# An antibody Fv against a bacterial helix-turn-helix regulator

Target, a bacterial helix-turn-helix transcriptional regulator: MNLAKLRGVLAEKGITQRELAKKLGLTTKSVNAKLNGRCKISVDEAASMSKILELKEPSRIFFD

Starting Fv: VH: QVQLVQSGAEVKKPGASVKVSCKASGYTFTDYFIHWVRQAPGQGLEWMGYIYPKDGFTKYNEKFKGKATMTSDTSASTAYMELSSLRSDDTAVYYCARNLSEEDPALAYWGQGTTVTVSS VL: DIVMTQSPSTLSASVGDRVTITCKASQSVLDDLAWYQQKPGKAPKLLISDATSLQSGVPSRFSGSGSGTEFTLTISSLQPDDFATYFCQQYNSHPWTFGQGTKLEIK

The predicted pose of the binder on its target:
Amino acid sequence: MNLAKLRGVLAEKGITQRELAKKLGLTTKSVNAKLNGRCKISVDEAASMSKILELKEPSRIFFD
Amino acid sequence: QVQLVQSGAEVKKPGASVKVSCKASGYTFTDYFIHWVRQAPGQGLEWMGYIYPKDGFTKYNEKFKGKATMTSDTSASTAYMELSSLRSDDTAVYYCARNLSEEDPALAYWGQGTTVTVSS
Amino acid sequence: DIVMTQSPSTLSASVGDRVTITCKASQSVLDDLAWYQQKPGKAPKLLISDATSLQSGVPSRFSGSGSGTEFTLTISSLQPDDFATYFCQQYNSHPWTFGQGTKLEIK
Repeated sequence: MNLAKLRGVLAEKGITQRELAKKLGLTTKSVNAKLNGRCKISVDEAASMSKILELKEPSRIFFD
Repeated sequence: QVQLVQSGAEVKKPGASVKVSCKASGYTFTDYFIHWVRQAPGQGLEWMGYIYPKDGFTKYNEKFKGKATMTSDTSASTAYMELSSLRSDDTAVYYCARNLSEEDPALAYWGQGTTVTVSS
Repeated sequence: DIVMTQSPSTLSASVGDRVTITCKASQSVLDDLAWYQQKPGKAPKLLISDATSLQSGVPSRFSGSGSGTEFTLTISSLQPDDFATYFCQQYNSHPWTFGQGTKLEIK
């Protein structure tokens, strides 16, 4: 899982962690923890993030 | 003031489908998520997924993917859940529920539940 | 999926007792935990969100504690109205999961 690339996508798209958390139905605190490796990102969450962020190749972020 | 009113009980045969409605009032329908939760007889609660009515974004618990289809009609302030290819083990009470606030995802507001009975 | 394990599954207690129900998560859920009360034939009622935040209209005899993987719901002085099933629920990770429930039986 490449968290730096995921955070880079957020920065590129101008999407805050708060906005991502809202769309995921999660707290900002939990999304911050997940994006910084303090909490795991589930497969189901990775799928939701891929959809929300319109990722072209999500496997390169979540499975590499 | 926040109120979720669900459609009435349904009795179905195996193989049929059912569509449960959840009419919302007392808040801006497009600003909050509608979750669906099931409870089989004498059992605990299972989260099925949610819809965000503002843009139609849906998330399903993988267990119910292909079984459940969640939609909404923003002009009617109503969320729907359709269950397809019903089996006897789909017999349950189905609840709709809304998150507490934009900042807190806990499920604070619940519909009264819709009993779906699937019998041969 | 994060497994939420409640203990005990059934609890018998007398009016006035201090009652504690525990909920353990198979991995950290931070503070993203809710407690619900459900009476027969009724929808669940949110008691506590964010592990410790008591909801408006919920009696102060209810309290929540814990963080990470271990959480408790405490009723400081059990009342007859507290006869119900209690569920914990995590909302840290998809899919959201509930504990199996604790049935509180009043003597």

The site runs from a target helix carrying Arg18, Lys22, Lys23 and Leu24, through a turn at Gly25 to Thr27, into a helix bearing Lys29, Ser30 and Lys34. A loop with Cys39 and Ser42 leads to another helix, with Asp44, Glu45 and Ile52.

Binder residues are marked heavy or light, and unmarked residues are the target's. Numbering is sequential along each chain. All structures and binding outcomes here are computed, not measured.

## The binding loops and the turn

Round 1 tries heavy Phe33→His + light His94→Ile on the starting design. Heavy Phe33 rests against Lys22 and Lys23. Light His94 touches Leu24, Asp44 and Glu45 and hydrogen-bonds to the Leu24 backbone. Introducing the pair increases predicted affinity, and it becomes the running best.

Heavy His33 bonds to the Lys22 backbone, which a phenylalanine ring cannot do. Light Ile94 lets go of Leu24 but keeps the main-chain bonds to Ser42 and Glu45, while light Ser93 gains a bond to Glu45. Either new bond could contribute.

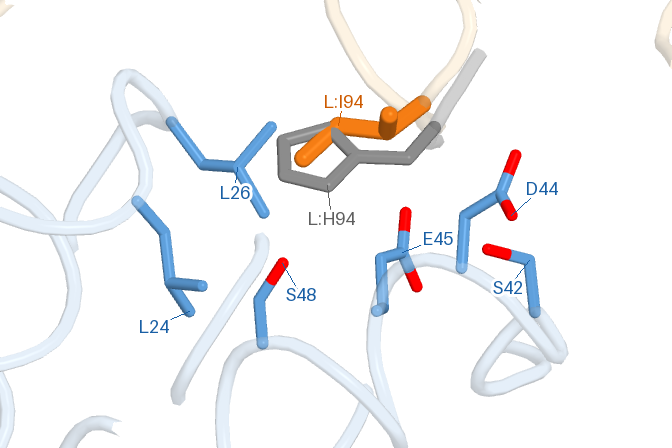
Light His94→Ile near Leu24, Asp44 and Glu45, with the old side chain gray, the new one orange and target residues blue. Dashes in these pictures mark polar contacts in a single prediction; only those that persist from model to model count as bonds in the text.

Round 2 tries heavy Ile34→Met + heavy Tyr52→Leu. The isoleucine has no lasting target contact, and the tyrosine lies against Lys23. According to the prediction, the swaps make the binder better at holding the target, and both carry forward.

Heavy Leu52 still meets Lys23, and heavy Met34 stays out of contact. Heavy His33 shifts its bond from the Lys22 backbone to that of Lys23, which heavy Tyr50 releases. The loops may settle better, but the contacts offer no clear explanation.

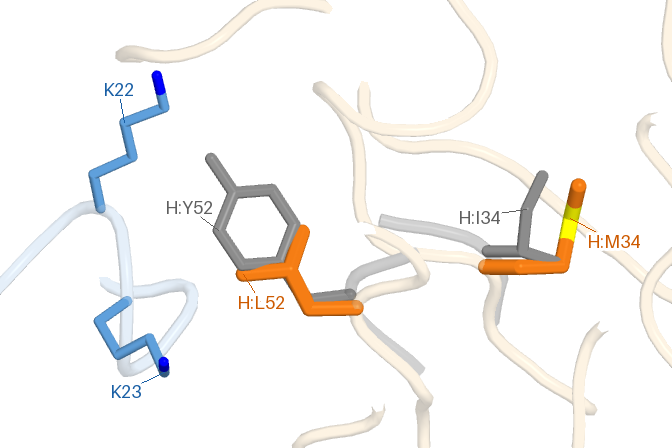
Heavy Tyr52→Leu and heavy Ile34→Met, shown with Lys22 and Lys23.

Round 3 tries heavy Pro105→Asp + light Asn92→Ile. The proline covers Gly25, Leu26 and Thr27, and the asparagine's backbone bonds to Lys34. In silico, affinity declines sharply relative to the running best, and the pair is dropped.

The complex cannot be modelled reliably, so there are no contacts to read. Placing a charge against the uncharged turn is one plausible cost.

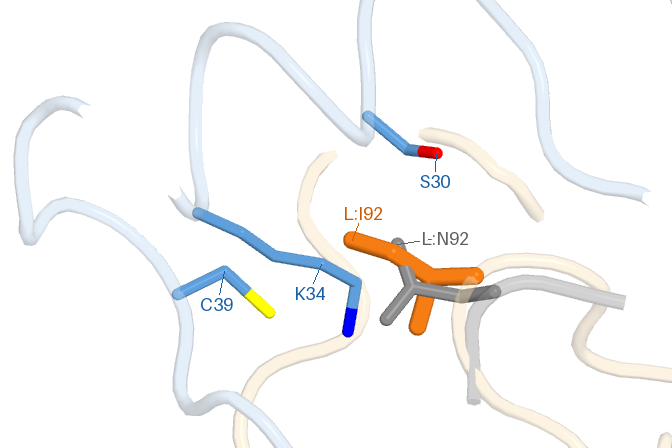
Light Asn92→Ile, shown with Ser30, Lys34 and Cys39.

## Around Lys22 and Lys29

Round 4 tries heavy Glu102→Tyr + light Asp31→Glu. The original acids form salt bridges with Lys22 and Lys29, respectively. Predicted engagement of the target persists about unchanged, so the running best stays.

Heavy Tyr102 lies along Arg18 and Lys22 and bonds to the Arg18 backbone, perhaps repaying the lost salt bridge. Light Glu31 keeps the pairing with Lys29.

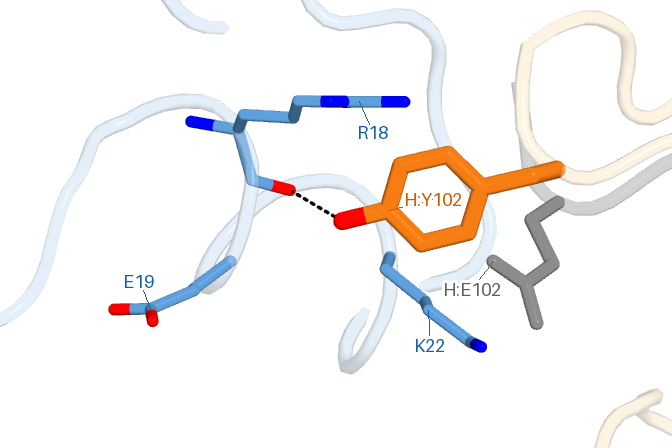
Heavy Glu102→Tyr beside Arg18, Glu19 and Lys22.

Round 5 tries heavy Glu102→Ser + light Ile94→Asn. The glutamate pairs with Lys22, and the isoleucine leans on Asp44 and Glu45. Following these swaps, the target is predicted to be bound worse than by the running best, and neither is kept.

Heavy Ser102 makes no stable contact, so unlike tyrosine it seems to offer nothing for the lost bridge. Light Asn94 retains its backbone bonds but loses Asp44, which may add to the cost.

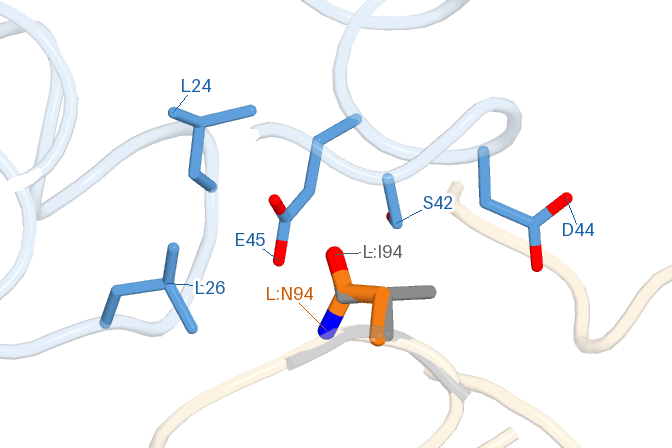
Light Ile94→Asn beside Ser42, Asp44 and Glu45.

Round 6 tries heavy Pro105→Gly + light Asp32→Thr. The proline sits over the turn, where the aspartate hydrogen-bonds to Thr27. One would expect this variant to bind more weakly than the running best, and it is set aside.

Heavy Gly105 only grazes Thr27, and light Thr32 skims Thr27, Lys29 and Ser30 without the bond. Both probably loosen the hold on the turn, and glycine may also make the loop floppier.

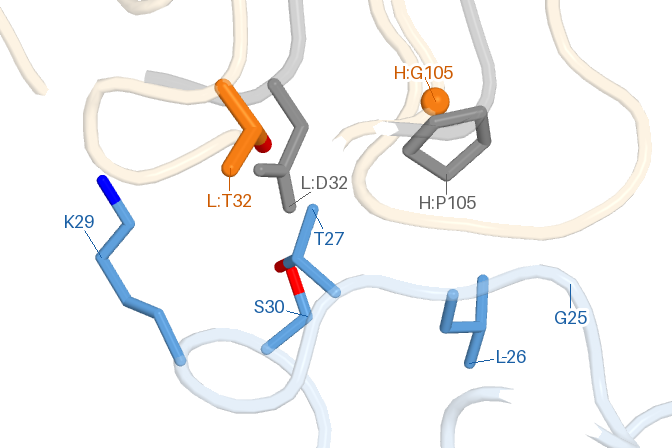
Light Asp32→Thr and heavy Pro105→Gly around Gly25, Leu26, Thr27 and Lys29.

Round 7 tries light Asp31→Thr + light Asp32→Tyr, replacing the partners of Lys29 and Thr27. Introducing them greatly decreases predicted affinity, and the running best stands.

Light Tyr32 still bonds to Thr27 and presses against it and Ser30, but light Thr31 loses Lys29. The salt bridge from heavy Lys59 to Asp44 also goes. Removing two acids near a lysine likely costs more than the ring returns.

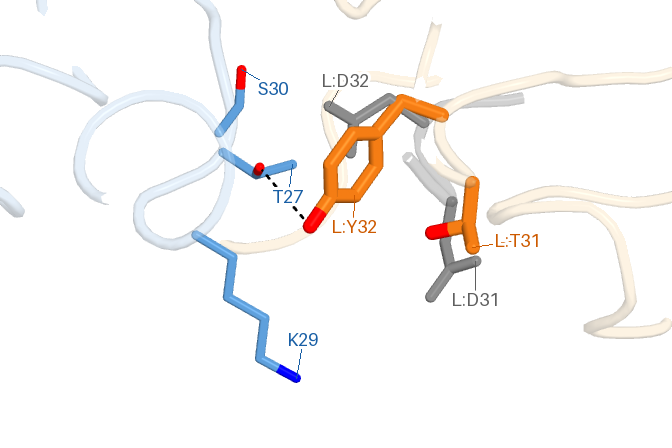
Light Asp31→Thr and light Asp32→Tyr beside Thr27, Lys29 and Ser30.

## Light CDR3 and the heavy loops

Round 8 tries heavy Asp31→Ala + light Asn92→Val. The aspartate only brushes Lys22, and the asparagine bonds to Lys34 through its backbone. According to the prediction, the binder is about as good at holding the target as before, and the swaps are not adopted.

Heavy Ala31 is out of steady contact, and light Val92 keeps the Lys34 bond. Neither original side chain appears to contribute much.

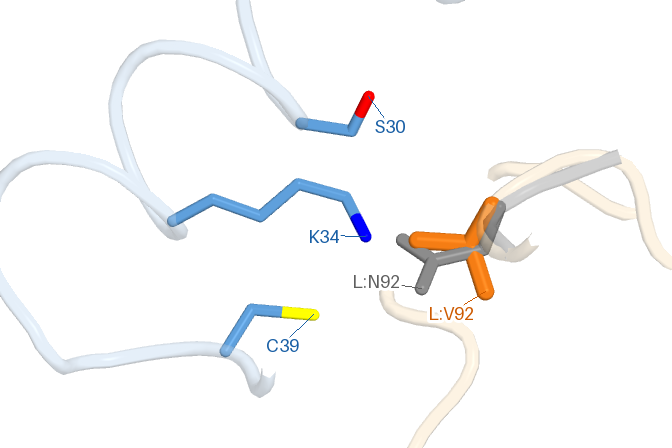
Light Asn92→Val beside Ser30, Lys34 and Cys39.

Round 9 tries heavy Leu52→Tyr + light Ile94→Asn. The leucine contacts Lys23, and the isoleucine contacts Asp44 and Glu45. In silico, affinity declines relative to the running best, which is retained.

Heavy Tyr52 now rests on Lys22, and heavy His33 moves its bond back there. Light Asn94 keeps the same partners, but light Trp96 loses its packing against the turn. A subtly poorer fit may be responsible, through either swap.

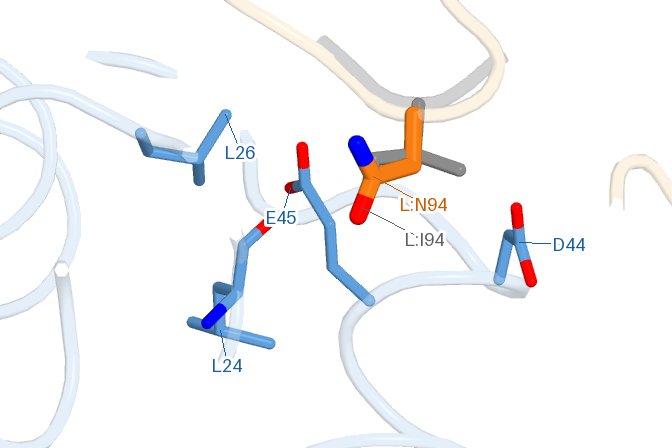
Light Ile94→Asn among Leu24, Leu26, Asp44 and Glu45.

## Heavy CDR2 and light CDR1

Round 10 tries heavy Phe57→Arg + light Leu30→Thr. The phenylalanine lies against Lys23, Lys51 and Ile52, and the leucine against Ser30 and Cys39. Predicted engagement wanes steeply, and both swaps are discarded.

No trustworthy arrangement of the complex emerges. Losing two hydrophobic side chains while bringing a positive charge near lysines could explain this.

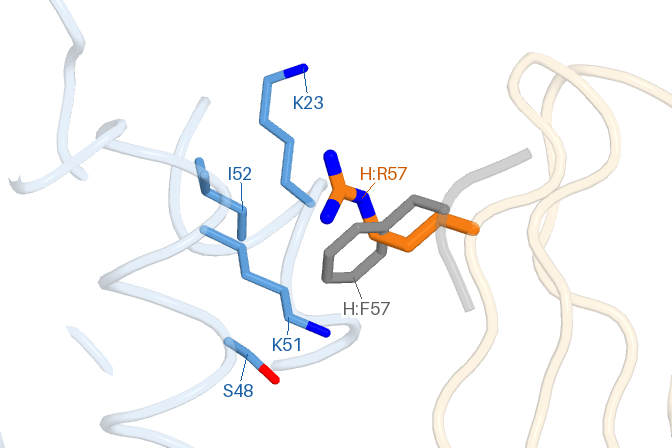
Heavy Phe57→Arg, shown with Lys23, Lys51 and Ile52.

Round 11 tries heavy Thr58→Lys + light Asp31→Glu. The threonine scarcely reaches Lys51, and the aspartate pairs with Lys29. Following these swaps, the target is predicted to be bound better, and the variant becomes the running best.

Light Glu31 keeps the salt bridge, heavy Lys58 has no persistent contact, and heavy Phe57 loses Lys51. These contacts do not explain the gain. The same glutamate is part of the neutral pair in round 4, so neither swap can take sole credit.

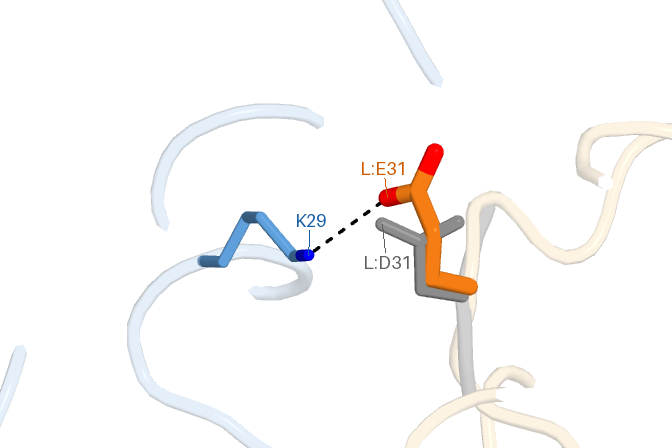
Light Asp31→Glu beside Lys29.

## Around Lys23, Leu24 and the turn

Round 12 tries heavy His33→Ser + light Ile94→Asn. The histidine touches Lys23 and bonds to its backbone, while the isoleucine meets Asp44 and Glu45. One would expect this variant to bind far more weakly than the running best, so it is dropped.

Heavy Ser33 loses contact, probably being too short, and light Asn94 loses Asp44. This asparagine recurs in weaker predicted binders but never alone, so its share is uncertain.

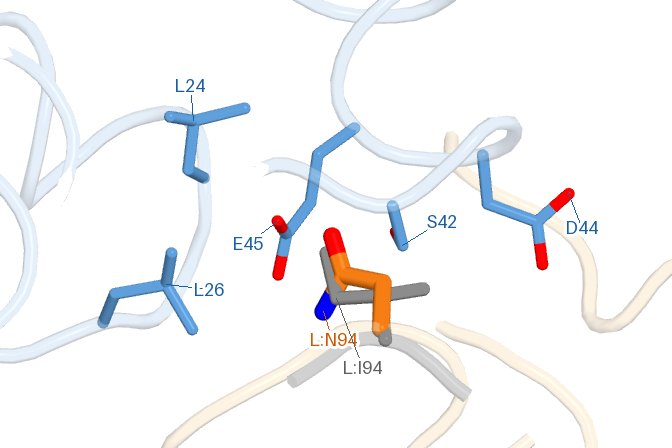
Light Ile94→Asn near Leu24, Ser42, Asp44 and Glu45.

Round 13 tries heavy Asp55→Glu + light Trp96→Gln. The aspartate forms a salt bridge with Lys23, and the tryptophan lightly brushes Gly25 and Leu26. Introducing the pair decreases modelled affinity, and it is not kept.

Heavy Glu55 preserves the bridge, but heavy His33 and heavy Leu52 no longer nestle against Lys23. Light Gln96 just reaches Gly25. The longer acid may displace the lysine, or the tryptophan may support the surrounding loops.

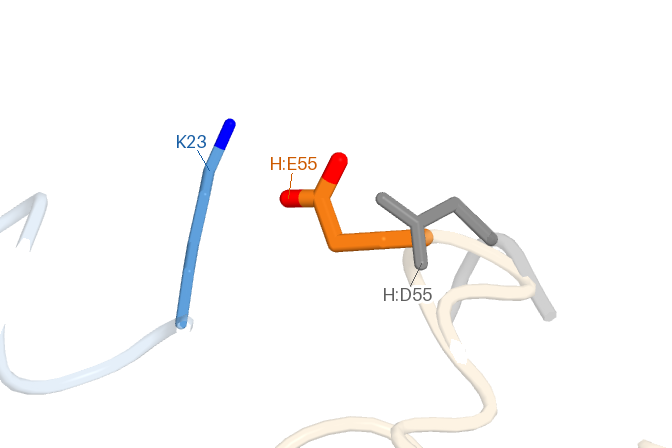
Heavy Asp55→Glu beside Lys23.

Round 14 tries heavy Tyr50→Leu + light Asn92→Trp. The tyrosine rests on Leu24 and bonds to its backbone, and the asparagine's main chain holds Lys34. According to the prediction, the swaps make the binder much worse at holding the target, and both are rejected.

Heavy Leu50 has no hydroxyl for the bond and hardly meets Leu24. Light Trp92 spreads over Lys29, Ser30, Ala33 and Cys39, but light Leu30 loses its contacts. The large ring seems to displace a neighbor without making up for the lost tyrosine.

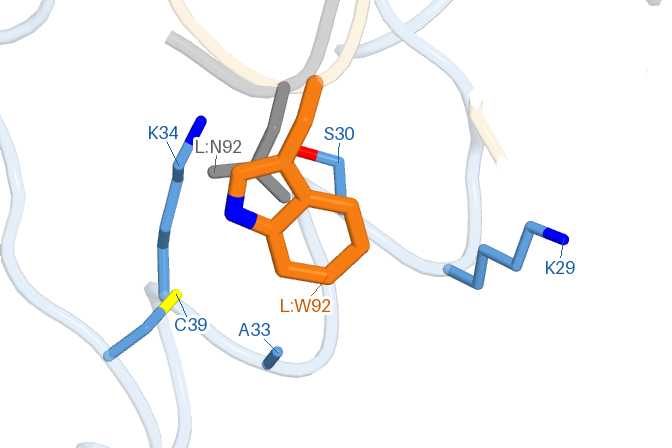
Light Asn92→Trp among Lys29, Ser30, Ala33, Lys34 and Cys39.

Round 15 tries heavy Phe57→Asp + light Tyr91→Ser. The phenylalanine covers Lys23 and Ile52, and the tyrosine covers Thr27. In silico, affinity falls far below that of the running best, which stays.

Heavy Asp57 only grazes Lys23, and light Ser91 only grazes Leu26. Neighboring packing at Lys23 and Gly25 also disappears. Pairs placing either charge at heavy position 57 fare badly, suggesting a need for nonpolar bulk, though neither swap is tested alone.

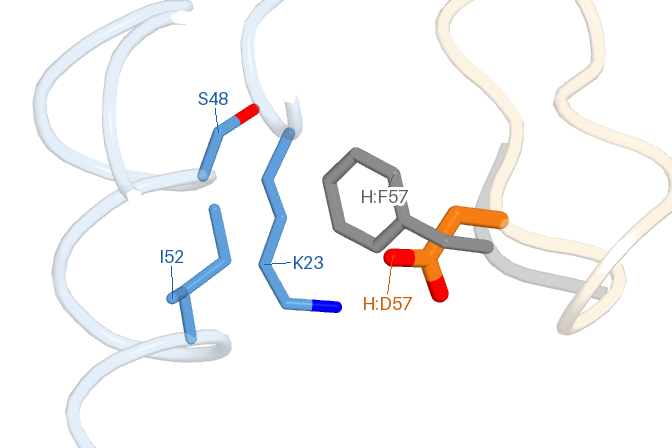
Heavy Phe57→Asp beside Lys23, Ser48 and Ile52.

## The whole interface

The best design comes from round 11 and is predicted to bind far better than the start. It carries heavy Phe33→His + heavy Ile34→Met + heavy Tyr52→Leu + heavy Thr58→Lys + light Asp31→Glu + light His94→Ile.

Final Fv: VH: QVQLVQSGAEVKKPGASVKVSCKASGYTFTDYHMHWVRQAPGQGLEWMGYILPKDGFKKYNEKFKGKATMTSDTSASTAYMELSSLRSDDTAVYYCARNLSEEDPALAYWGQGTTVTVSS VL: DIVMTQSPSTLSASVGDRVTITCKASQSVLEDLAWYQQKPGKAPKLLISDATSLQSGVPSRFSGSGSGTEFTLTISSLQPDDFATYFCQQYNSIPWTFGQGTKLEIK

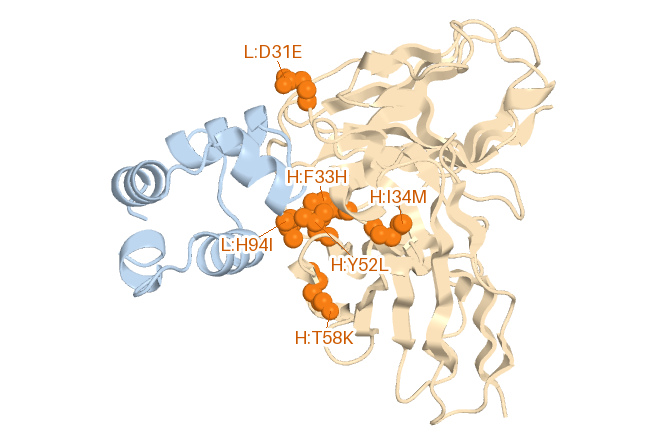
The final complex, with the target pale blue, the binder pale orange and side chains that differ from the start as orange spheres.

Because the swaps come in pairs, preferences at single positions are inferences. The predictions favor acids facing the target's basic residues: heavy Glu103 at Arg18, heavy Glu102 at Lys22, heavy Asp55 at Lys23, and light Glu31 and light Asp50 at Lys29. They also favor enclosing Lys23 with heavy His33, heavy Leu52 and heavy Phe57, while the histidine and heavy Tyr50 bond to the exposed backbone at the helix end.

At the turn, the preferred set is rigid heavy Pro105, aromatic light Tyr91 and hydrogen-bonding light Asp32. Light CDR3 bonds largely through its backbone, with isoleucine favored at light position 94. Light Val92 and heavy Tyr102 appear tolerated. The predictions argue against shrinking the contacting rings, putting charge at heavy positions 57 or 105, stripping the acids near Lys29, or crowding out light Leu30.